# Side-chain variation in a minibinder directed at oxidized purine nucleoside triphosphate hydrolase

The starting design is a 73-residue helical minibinder that rests its third and fourth helices against its target, oxidized purine nucleoside triphosphate hydrolase. All structures and outcomes described here come from computation, not experiment.

Target sequence: MSAPVTLCFLLRDGSAGEEVLLGLKKTGFGAGKVVGIGGHVEPGESTVAAICREVAEETSLVVGAMDLIPAGTVAFEFPAKPEWDMFTTVYLCRDFDGEAVESDEITPQWHPVAKLPHAQMWADASHWLPAFLSGERGHWRVVLNDDNETVASSNHTPPRGAVPAENTGS

Starting design: MSEEEKRELLRIFSGVNPKFQELFDQASPELREGMLLFFLGLKKIYDKSKKKGLKFLNGFLEKVRKQVRRENQ

A model of the two together, with the target as the first chain:
Amino acid sequence: MSAPVTLCFLLRDGSAGEEVLLGLKKTGFGAGKVVGIGGHVEPGESTVAAICREVAEETSLVVGAMDLIPAGTVAFEFPAKPEWDMFTTVYLCRDFDGEAVESDEITPQWHPVAKLPHAQMWADASHWLPAFLSGERGHWRVVLNDDNETVASSNHTPPRGAVPAENTGS
Amino acid sequence: MSEEEKRELLRIFSGVNPKFQELFDQASPELREGMLLFFLGLKKIYDKSKKKGLKFLNGFLEKVRKQVRRENQ
């Protein structure tokens, strides 16, 4: 069964447009990469509780469950190493309290949504992150190549009942 | 989360600040669930450091106050 992971993308209005909070990973797996704020869901923890904890631990910001916007999911499949499979639940949040503060694990960084730092991020992020930030919802399935780093394929399934971009009656 | 765990979380954090019980009683079922989920996440931080836990608890109190006001409009 895929490991449960959760991510929260905090959004604010900046002087040059909307910005998203990301983090430069300082230690451990992925050190040197710019990543989303979040992590593994612990035993006995819901995805929402994990988000509240992870945001506080990594950035010192406070988010409440009432302010989380469910965006969708990303299932990561590693055919060459299936024990690495992950199931990530993604949230957005525009109403949070405090100022982001560097932790031992992460240096928080606000990035323009229009200019995401893909060169410093894991390769898969370009397949799903801009879509969620532009308002798309639903479920991505990302299959990695045998190197476990580059993307072999990605698929998007809209939420049930969602109105496609060309829509049916707005 | 069991009903017993929910009651214990509320008891713990209302003991730290009794305004949480007051706001919980005024909150919608949806907000109550959100408060309990926050307390569940915060408990892990609070057990490691009461000072850090209190900081986050104080920030959360203001978010709940605002939401209760919005619900009562």
């Amino acid at each position: 069964m895929s490991a449960p992971v959760t991510l929260c993308f905090l959004l604010r209005d900046g002087s040059a447009g909307e910005e998203v909070l990301l983090g430069l990973k300082k230690t451990g797996f992925g050190a040197g990469k710019v990543v989303g704020i979040g992590g593994h869901v612990e035993p006995g923890e819901s995805t929402v509780a994990a988000i509240c904890r992870e945001v506080a631990e990594e950035t010192s910001l406070v988010v409440g469950a009432m302010d989380l916007i469910p965006a969708g999911t990303v299932a990561f499949e590693f055919p060459a190493k299936p024990e690495w499979d992950m199931f990530t639940t993604v949230y957005l949040c525009r109403d949070f309290d405090g100022e982001a503060v560097e932790s031992d694990e992460i240096t928080p960084q606000w990035h323009p949504v229009a200019k995401l730092p893909h060169a410093q991020m894991w390769a898969d992020a370009s397949h799903w992150l801009p879509a969620f930030l532009s308002g798309e919802r639903g479920h991505w399935r990302v299959v990695l190549n045998d190197d476990n780093e580059t993307v072999a394929s990605s698929n998007h399934t809209p939420p049930r009942g969602a109105v496609p971009a060309e829509n049916t009656g707005s | 989360m069991s009903e017993e765990e929910k009651r214990e979380l509320l008891r713990i954090f209302s003991g730290v600040n009794p305004k949480f019980q007051e706001l919980f009683d005024q909150a919608s079922p949806e907000l109550r669930e959100g408060m309990l989920l926050f307390f569940l996440g915060l408990k892990k931080i609070y057990d490691k450091s009461k000072k850090k836990g209190l900081k986050f608890l104080n920030g959360f109190l203001e978010k709940v106050r605002k939401q209760v006001r919005r619900e009562n409009q």

On binder helix 3, Leu31 meets target Met66, Leu37 meets target Val48, and Phe38 lies against target Cys52 and Val62. The binder's Leu40, Lys44 and Ile45 continue this face. Helix 4 contributes Phe56, Phe60 and Lys63, the last beside a cluster of target aspartates. Each candidate is made from, and compared with, the best design so far, called the parent.

## 1. F56L/F60Q

In the parent, Phe56 contacts target Ala56 and Ser60, and Phe60 contacts target Val62 and Met66. Our calculations indicate that F56L/F60Q strongly disfavors complex formation. No reliable binding arrangement emerges. Loss of aromatic packing is a plausible cause, although the two mutations cannot be separated here.

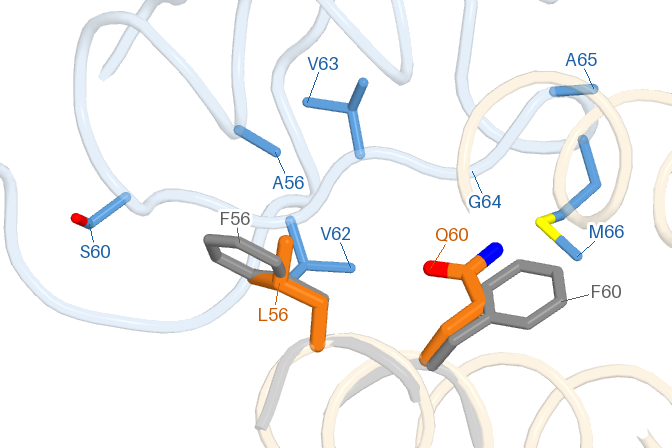
F56L/F60Q overlaid on the parent's pose near target Ala56, Ser60, Val62 and Met66, with old side chains gray, new ones orange and target residues blue. Each close-up shows one of several predicted models, with close polar atoms joined by dashes; the text follows the consensus of the predictions, so the two can differ.

## 2. S49K/K63I

Binder Ser49 is a loop residue without lasting target contact, whereas Lys63 forms salt bridges to target Asp67, Asp95 and Asp97. With S49K/K63I, the binder is predicted to bind far less tightly, and its placement becomes uncertain. Isoleucine cannot pair with carboxylates, which may explain the loss, though S49K could contribute.

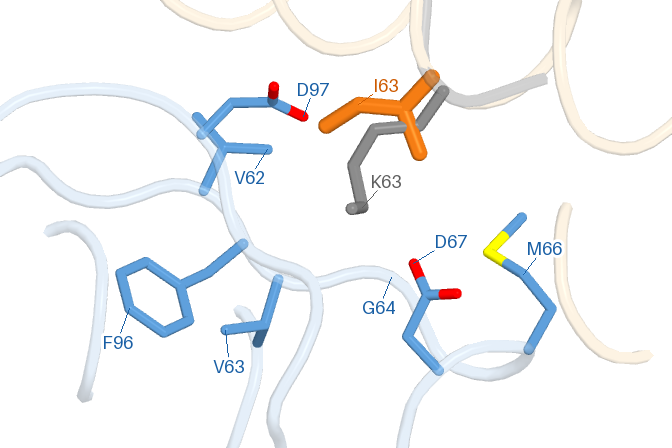
K63I overlaid on the parent's pose near target Val63, Asp67 and Asp97.

## 3. L40K/I45K

Binder Leu40 rests on target Ala49, and Ile45 on target Arg53 and Glu57. Under L40K/I45K, computed binding is much worse, with no well-defined complex. Both positions exchange a hydrophobic side chain for a charged one, and either could be responsible.

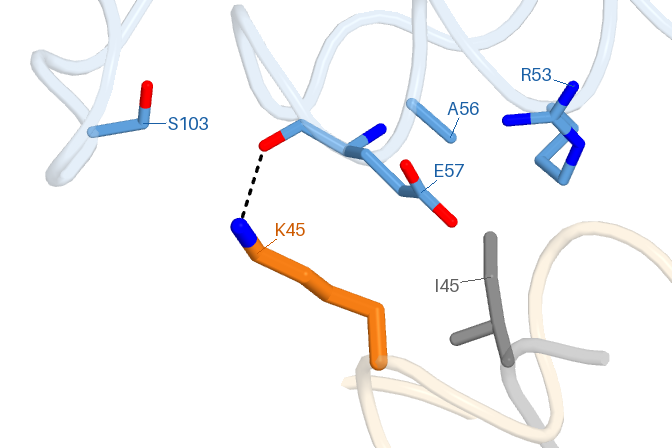
I45K with target Arg53, Ala56 and Glu57.

## 4. L40Q

Binder Leu40, in contact with target Ala49, is now mutated alone. The L40Q variant is predicted to bind far better and becomes the parent. Gln40 retains that contact and adds hydrogen bonds to the backbone of target Gly44 and Ser46. Its amide probably satisfies polar groups in this loop, outweighing the contacts lost between Leu31 and target Met66 and between Lys63 and target Val63.

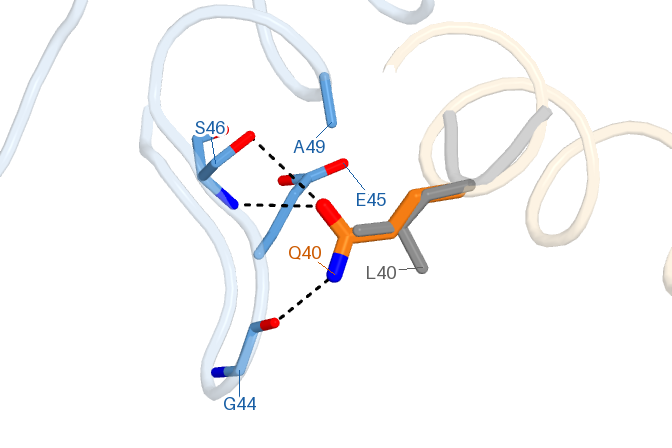
L40Q with target Gly44, Ser46 and Ala49.

## 5. F56P

Binder Phe56 now covers target Ala56, Ser60 and Val62. When F56P is evaluated, the result is a far looser predicted binder than the parent. Proline only grazes target Ala56 and Val62, while Gln40 loses its backbone bond to target Ser46 and Phe60 leaves target Met66. Lacking an amide hydrogen, proline probably disturbs helix 4 as well as removing the aromatic ring.

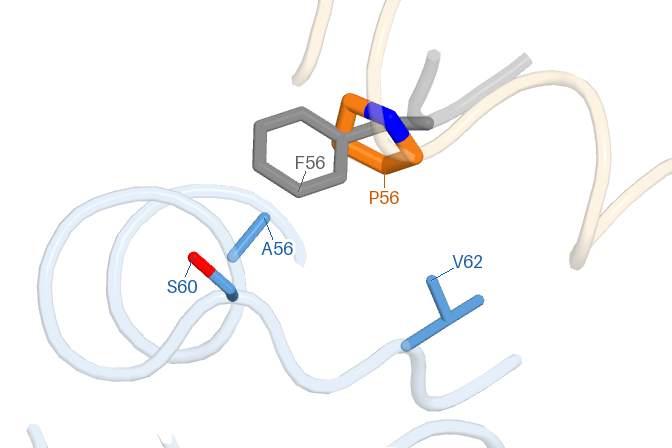
F56P with target Ala56, Ser60 and Val62.

## 6. G59I

Binder Gly59 scarcely reaches target Val62 and Asp97. With G59I, the binder is expected to rank above the parent, and the mutation is carried forward. Ile59 packs against both residues, and the contacts of Leu31 with target Met66 and Lys63 with target Val63 return. The side chain likely fills a gap, and replacing glycine may also steady the helix.

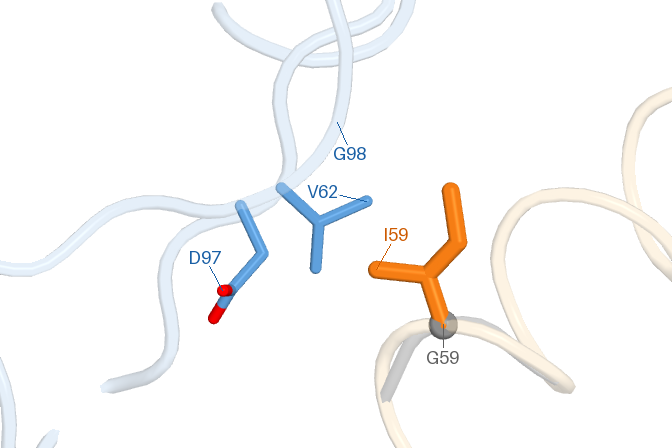
G59I with target Val62, Asp97 and Gly98.

## 7. F60Y

In this parent, Phe60 packs only against target Val62. The calculations indicate that F60Y is roughly neutral toward complex formation, so the parent stands. Tyr60 keeps the same contact, while binder Gln67 replaces Leu31 against target Met66. The added hydroxyl seems tolerated but finds no hydrogen-bond partner on the target.

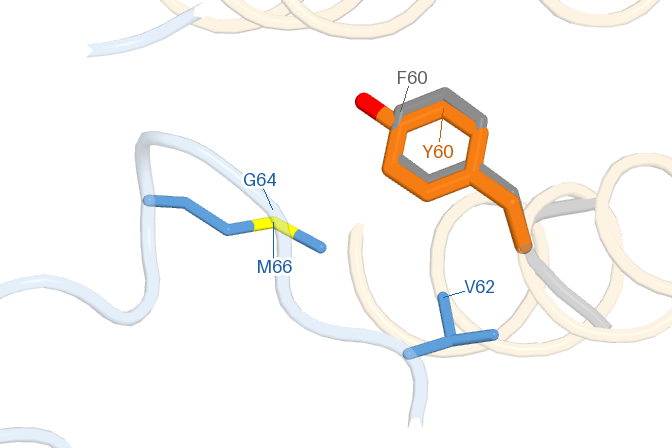
F60Y with target Val62, Gly64 and Met66.

## 8. K66R

Binder Lys66 makes marginal contact with target Asp97. With K66R, the modelled binder appears to bind about as tightly, and the mutation is not kept. Arg66 does form a salt bridge to that aspartate, but it may add little because binder Lys63 already pairs with the same carboxylate.

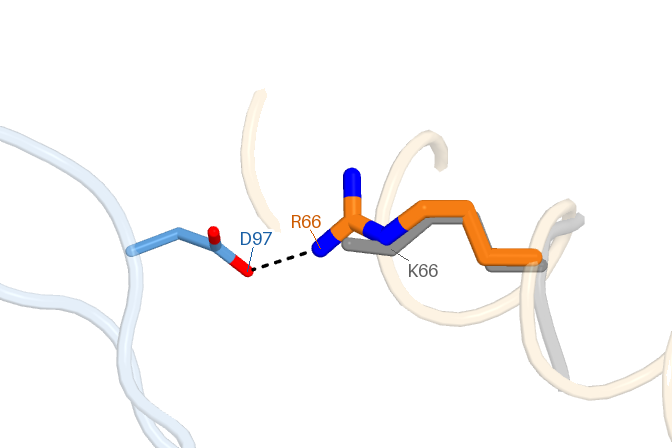
K66R with target Asp97.

## 9. F56L

Leucine is now tested alone in place of binder Phe56, which spans target Ala56, Ser60 and Val62. Under F56L, predicted binding is worse. Leu56 no longer reaches target Val62, Gln40 loses its bonds to target Ser46, and Lys44 leaves target Glu45. New contacts from Ile45 to target Ala56 and from Lys52 to the backbone of target Glu57 do not compensate. Hydrophobicity without the ring's reach appears insufficient.

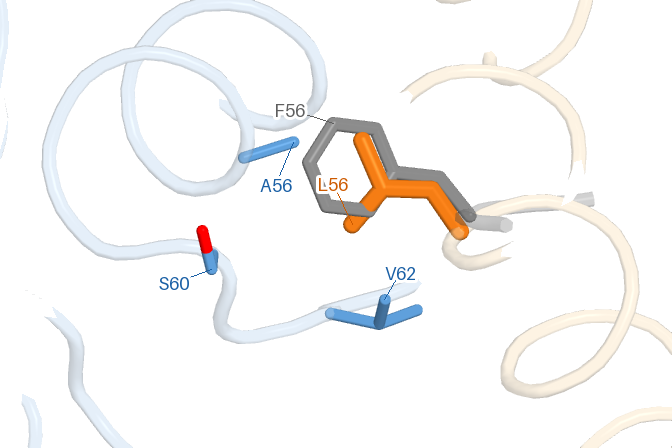
F56L with target Ala56, Ser60 and Val62.

## 10. F38R/V64E

Binder Phe38 sits on target Cys52 and Val62, while Val64 brushes target Met66. The F38R/V64E variant is predicted to bind much worse and cannot be placed reliably. Burying charge against nonpolar residues is a likely penalty, but its division between the mutations is unknown.

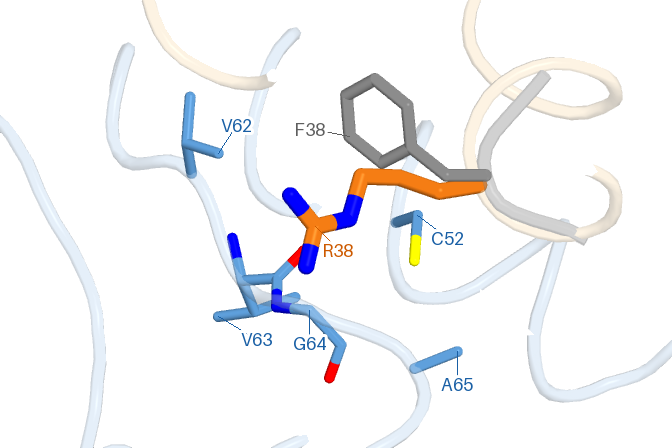
F38R with target Cys52 and Val62.

## 11. Q40I/K48R

The parent's Gln40 bonds to the backbone of target Gly44 and Ser46 and to the serine's side chain, while Lys48 only just reaches target Glu57. Evaluation of Q40I/K48R gives a looser predicted binder than the parent. Ile40 retains only the packing on target Ala49, and Arg48 gains a salt bridge to target Glu57. The lost hydrogen bonds probably outweigh the new ion pair.

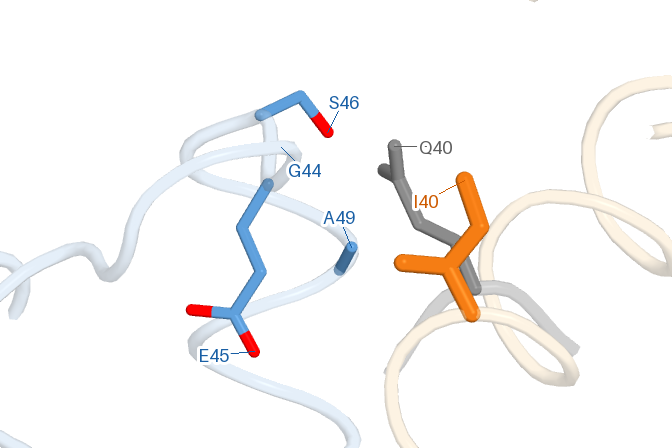
Q40I with target Gly44, Ser46 and Ala49.

## 12. Q40A

Alanine replaces binder Gln40, the partner of target Gly44, Ser46 and Ala49. With Q40A, the binder is expected to rank below the parent. Ala40 makes no hydrogen bonds to the target and hardly meets its Ala49, and Lys63 slips off target Val63. Since leucine packs here yet also trails glutamine, the amide is probably what matters.

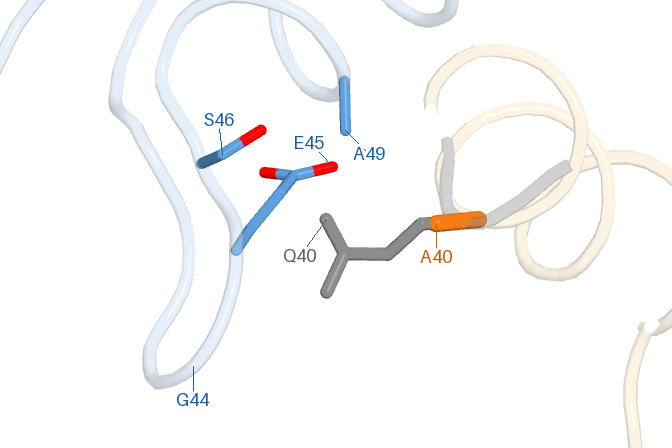
Q40A with target Gly44, Ser46 and Ala49.

## 13. K63Y

Binder Lys63 pairs with target Asp67, Asp95 and Asp97 and also bonds to the Asp95 backbone. Our calculations indicate that K63Y strongly disfavors complex formation. Tyr63 contacts target Gly64 and hydrogen-bonds to target Asp67, but forms no salt bridges. A new one between binder Lys66 and target Asp97 apparently cannot replace a charge within the cluster.

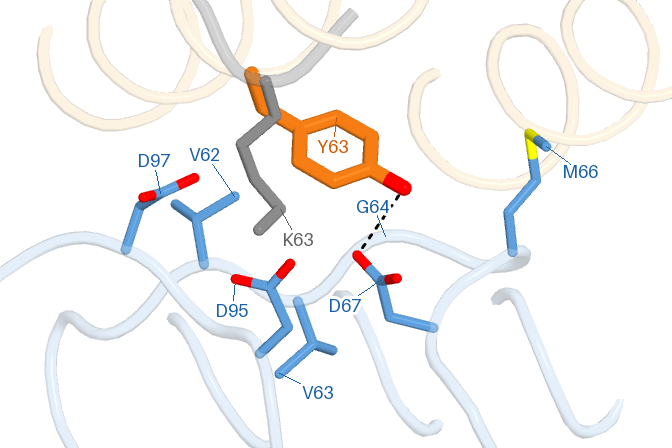
K63Y with target Gly64, Asp67, Asp95 and Asp97.

## 14. K44N

Binder Lys44 lies along target Glu42, Glu45 and Arg53, forming a salt bridge with the first. With K44N, the binder is predicted to hold the target about as tightly, and the parent is retained. Asn44 merely skims target Glu42 and Arg53. The lost salt bridge thus seems to contribute little, perhaps because water competes for both charges.

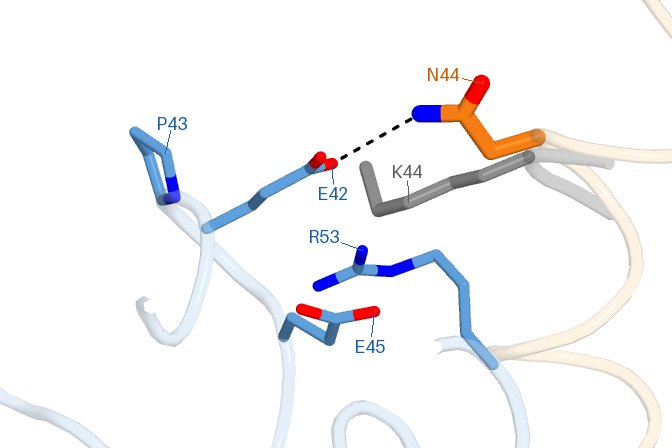
K44N with target Glu42, Glu45 and Arg53.

## 15. K63H

Histidine takes the place of binder Lys63 among the target aspartates. Under K63H, computed binding is far worse. His63 hydrogen-bonds to target Asp67 and Asp97 and contacts Asp95, and binder Lys66 again pairs with target Asp97. Histidine is shorter than lysine and mostly neutral, so, as with tyrosine, hydrogen bonding seems a poor substitute for charge.

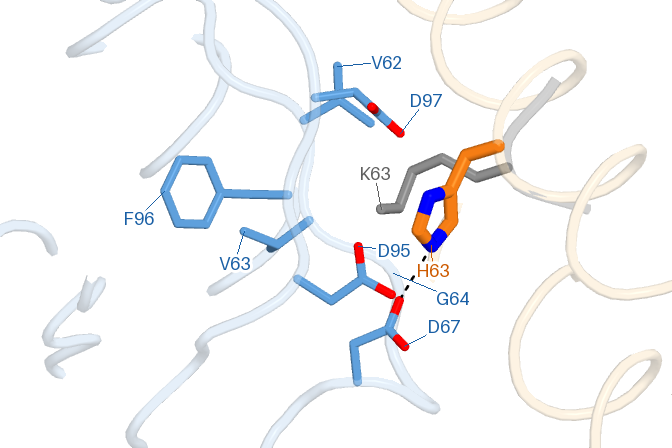
K63H with target Asp67, Asp95 and Asp97.

## 16. K44T

Binder Lys44, against target Glu42, Glu45 and Arg53, is next changed to threonine. The K44T variant is predicted to bind about as well and is not adopted. Thr44 contacts only target Arg53, again suggesting that the glutamate contacts are dispensable.

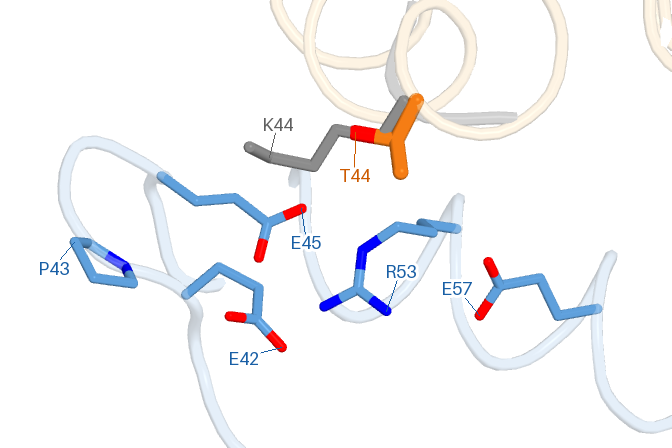
K44T with target Glu42, Glu45 and Arg53.

## 17. F20A/F60Y

Binder Phe20, on helix 2, has no persistent target contact, while Phe60 rests on target Val62. On evaluation, F20A/F60Y yields a tighter predicted binder than the parent, and both mutations are kept. Ala20 likewise stays off the target, while Tyr60 contacts target Val62 and Gly64. Binder Gln67 replaces Leu31 at target Met66, and Lys63 leaves target Val63. Because F60Y alone is about neutral, F20A appears to contribute, by itself or together with tyrosine. It may shift the binder's internal packing, but the contacts do not establish a mechanism.

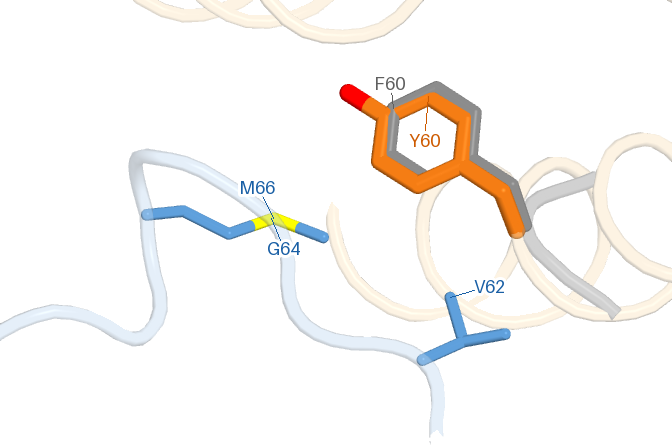
F60Y with target Val62, Gly64 and Met66.

## The final design and what the target favors

The best design carries F20A/L40Q/G59I/F60Y. Its interface is modelled with confidence, and it is predicted to bind far better than the starting design.

Final design: MSEEEKRELLRIFSGVNPKAQELFDQASPELREGMLLFFQGLKKIYDKSKKKGLKFLNIYLEKVRKQVRRENQ

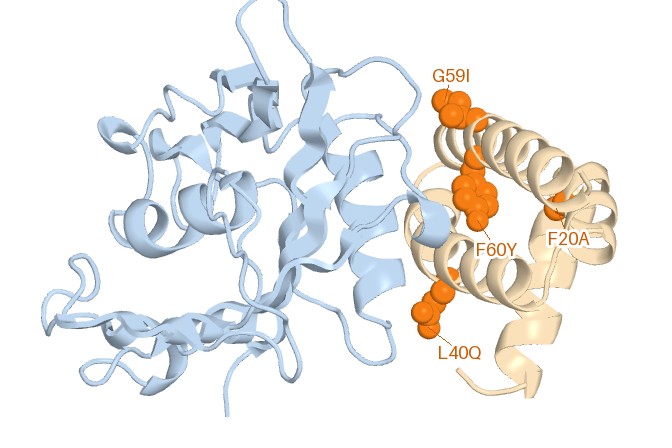
The final complex, with the target pale blue, the binder pale orange and side chains that differ from the start as orange spheres.

The predictions favor a hydrophobic center held between two polar anchors. One anchor is glutamine at binder position 40, which hydrogen-bonds to the target's Gly44–Ser46 loop as leucine, isoleucine and alanine cannot. The other is lysine at position 63, whose charge meets target Asp67, Asp95 and Asp97, and for which tyrosine and histidine are poor replacements.

Around target Val62, the predictions favor phenylalanine at binder position 56, isoleucine over glycine at 59 and an aromatic ring at 60, best as tyrosine combined with Ala20. Binder Phe38 and Ile45 probably also need to stay hydrophobic, although each is changed only in a double mutant. Position 44 tolerates smaller polar residues, and an extra salt bridge from position 66 brings no clear predicted gain. The calculations argue against shrinking Phe56 or replacing it with proline, introducing charge at the hydrophobic contacts, and removing either anchor.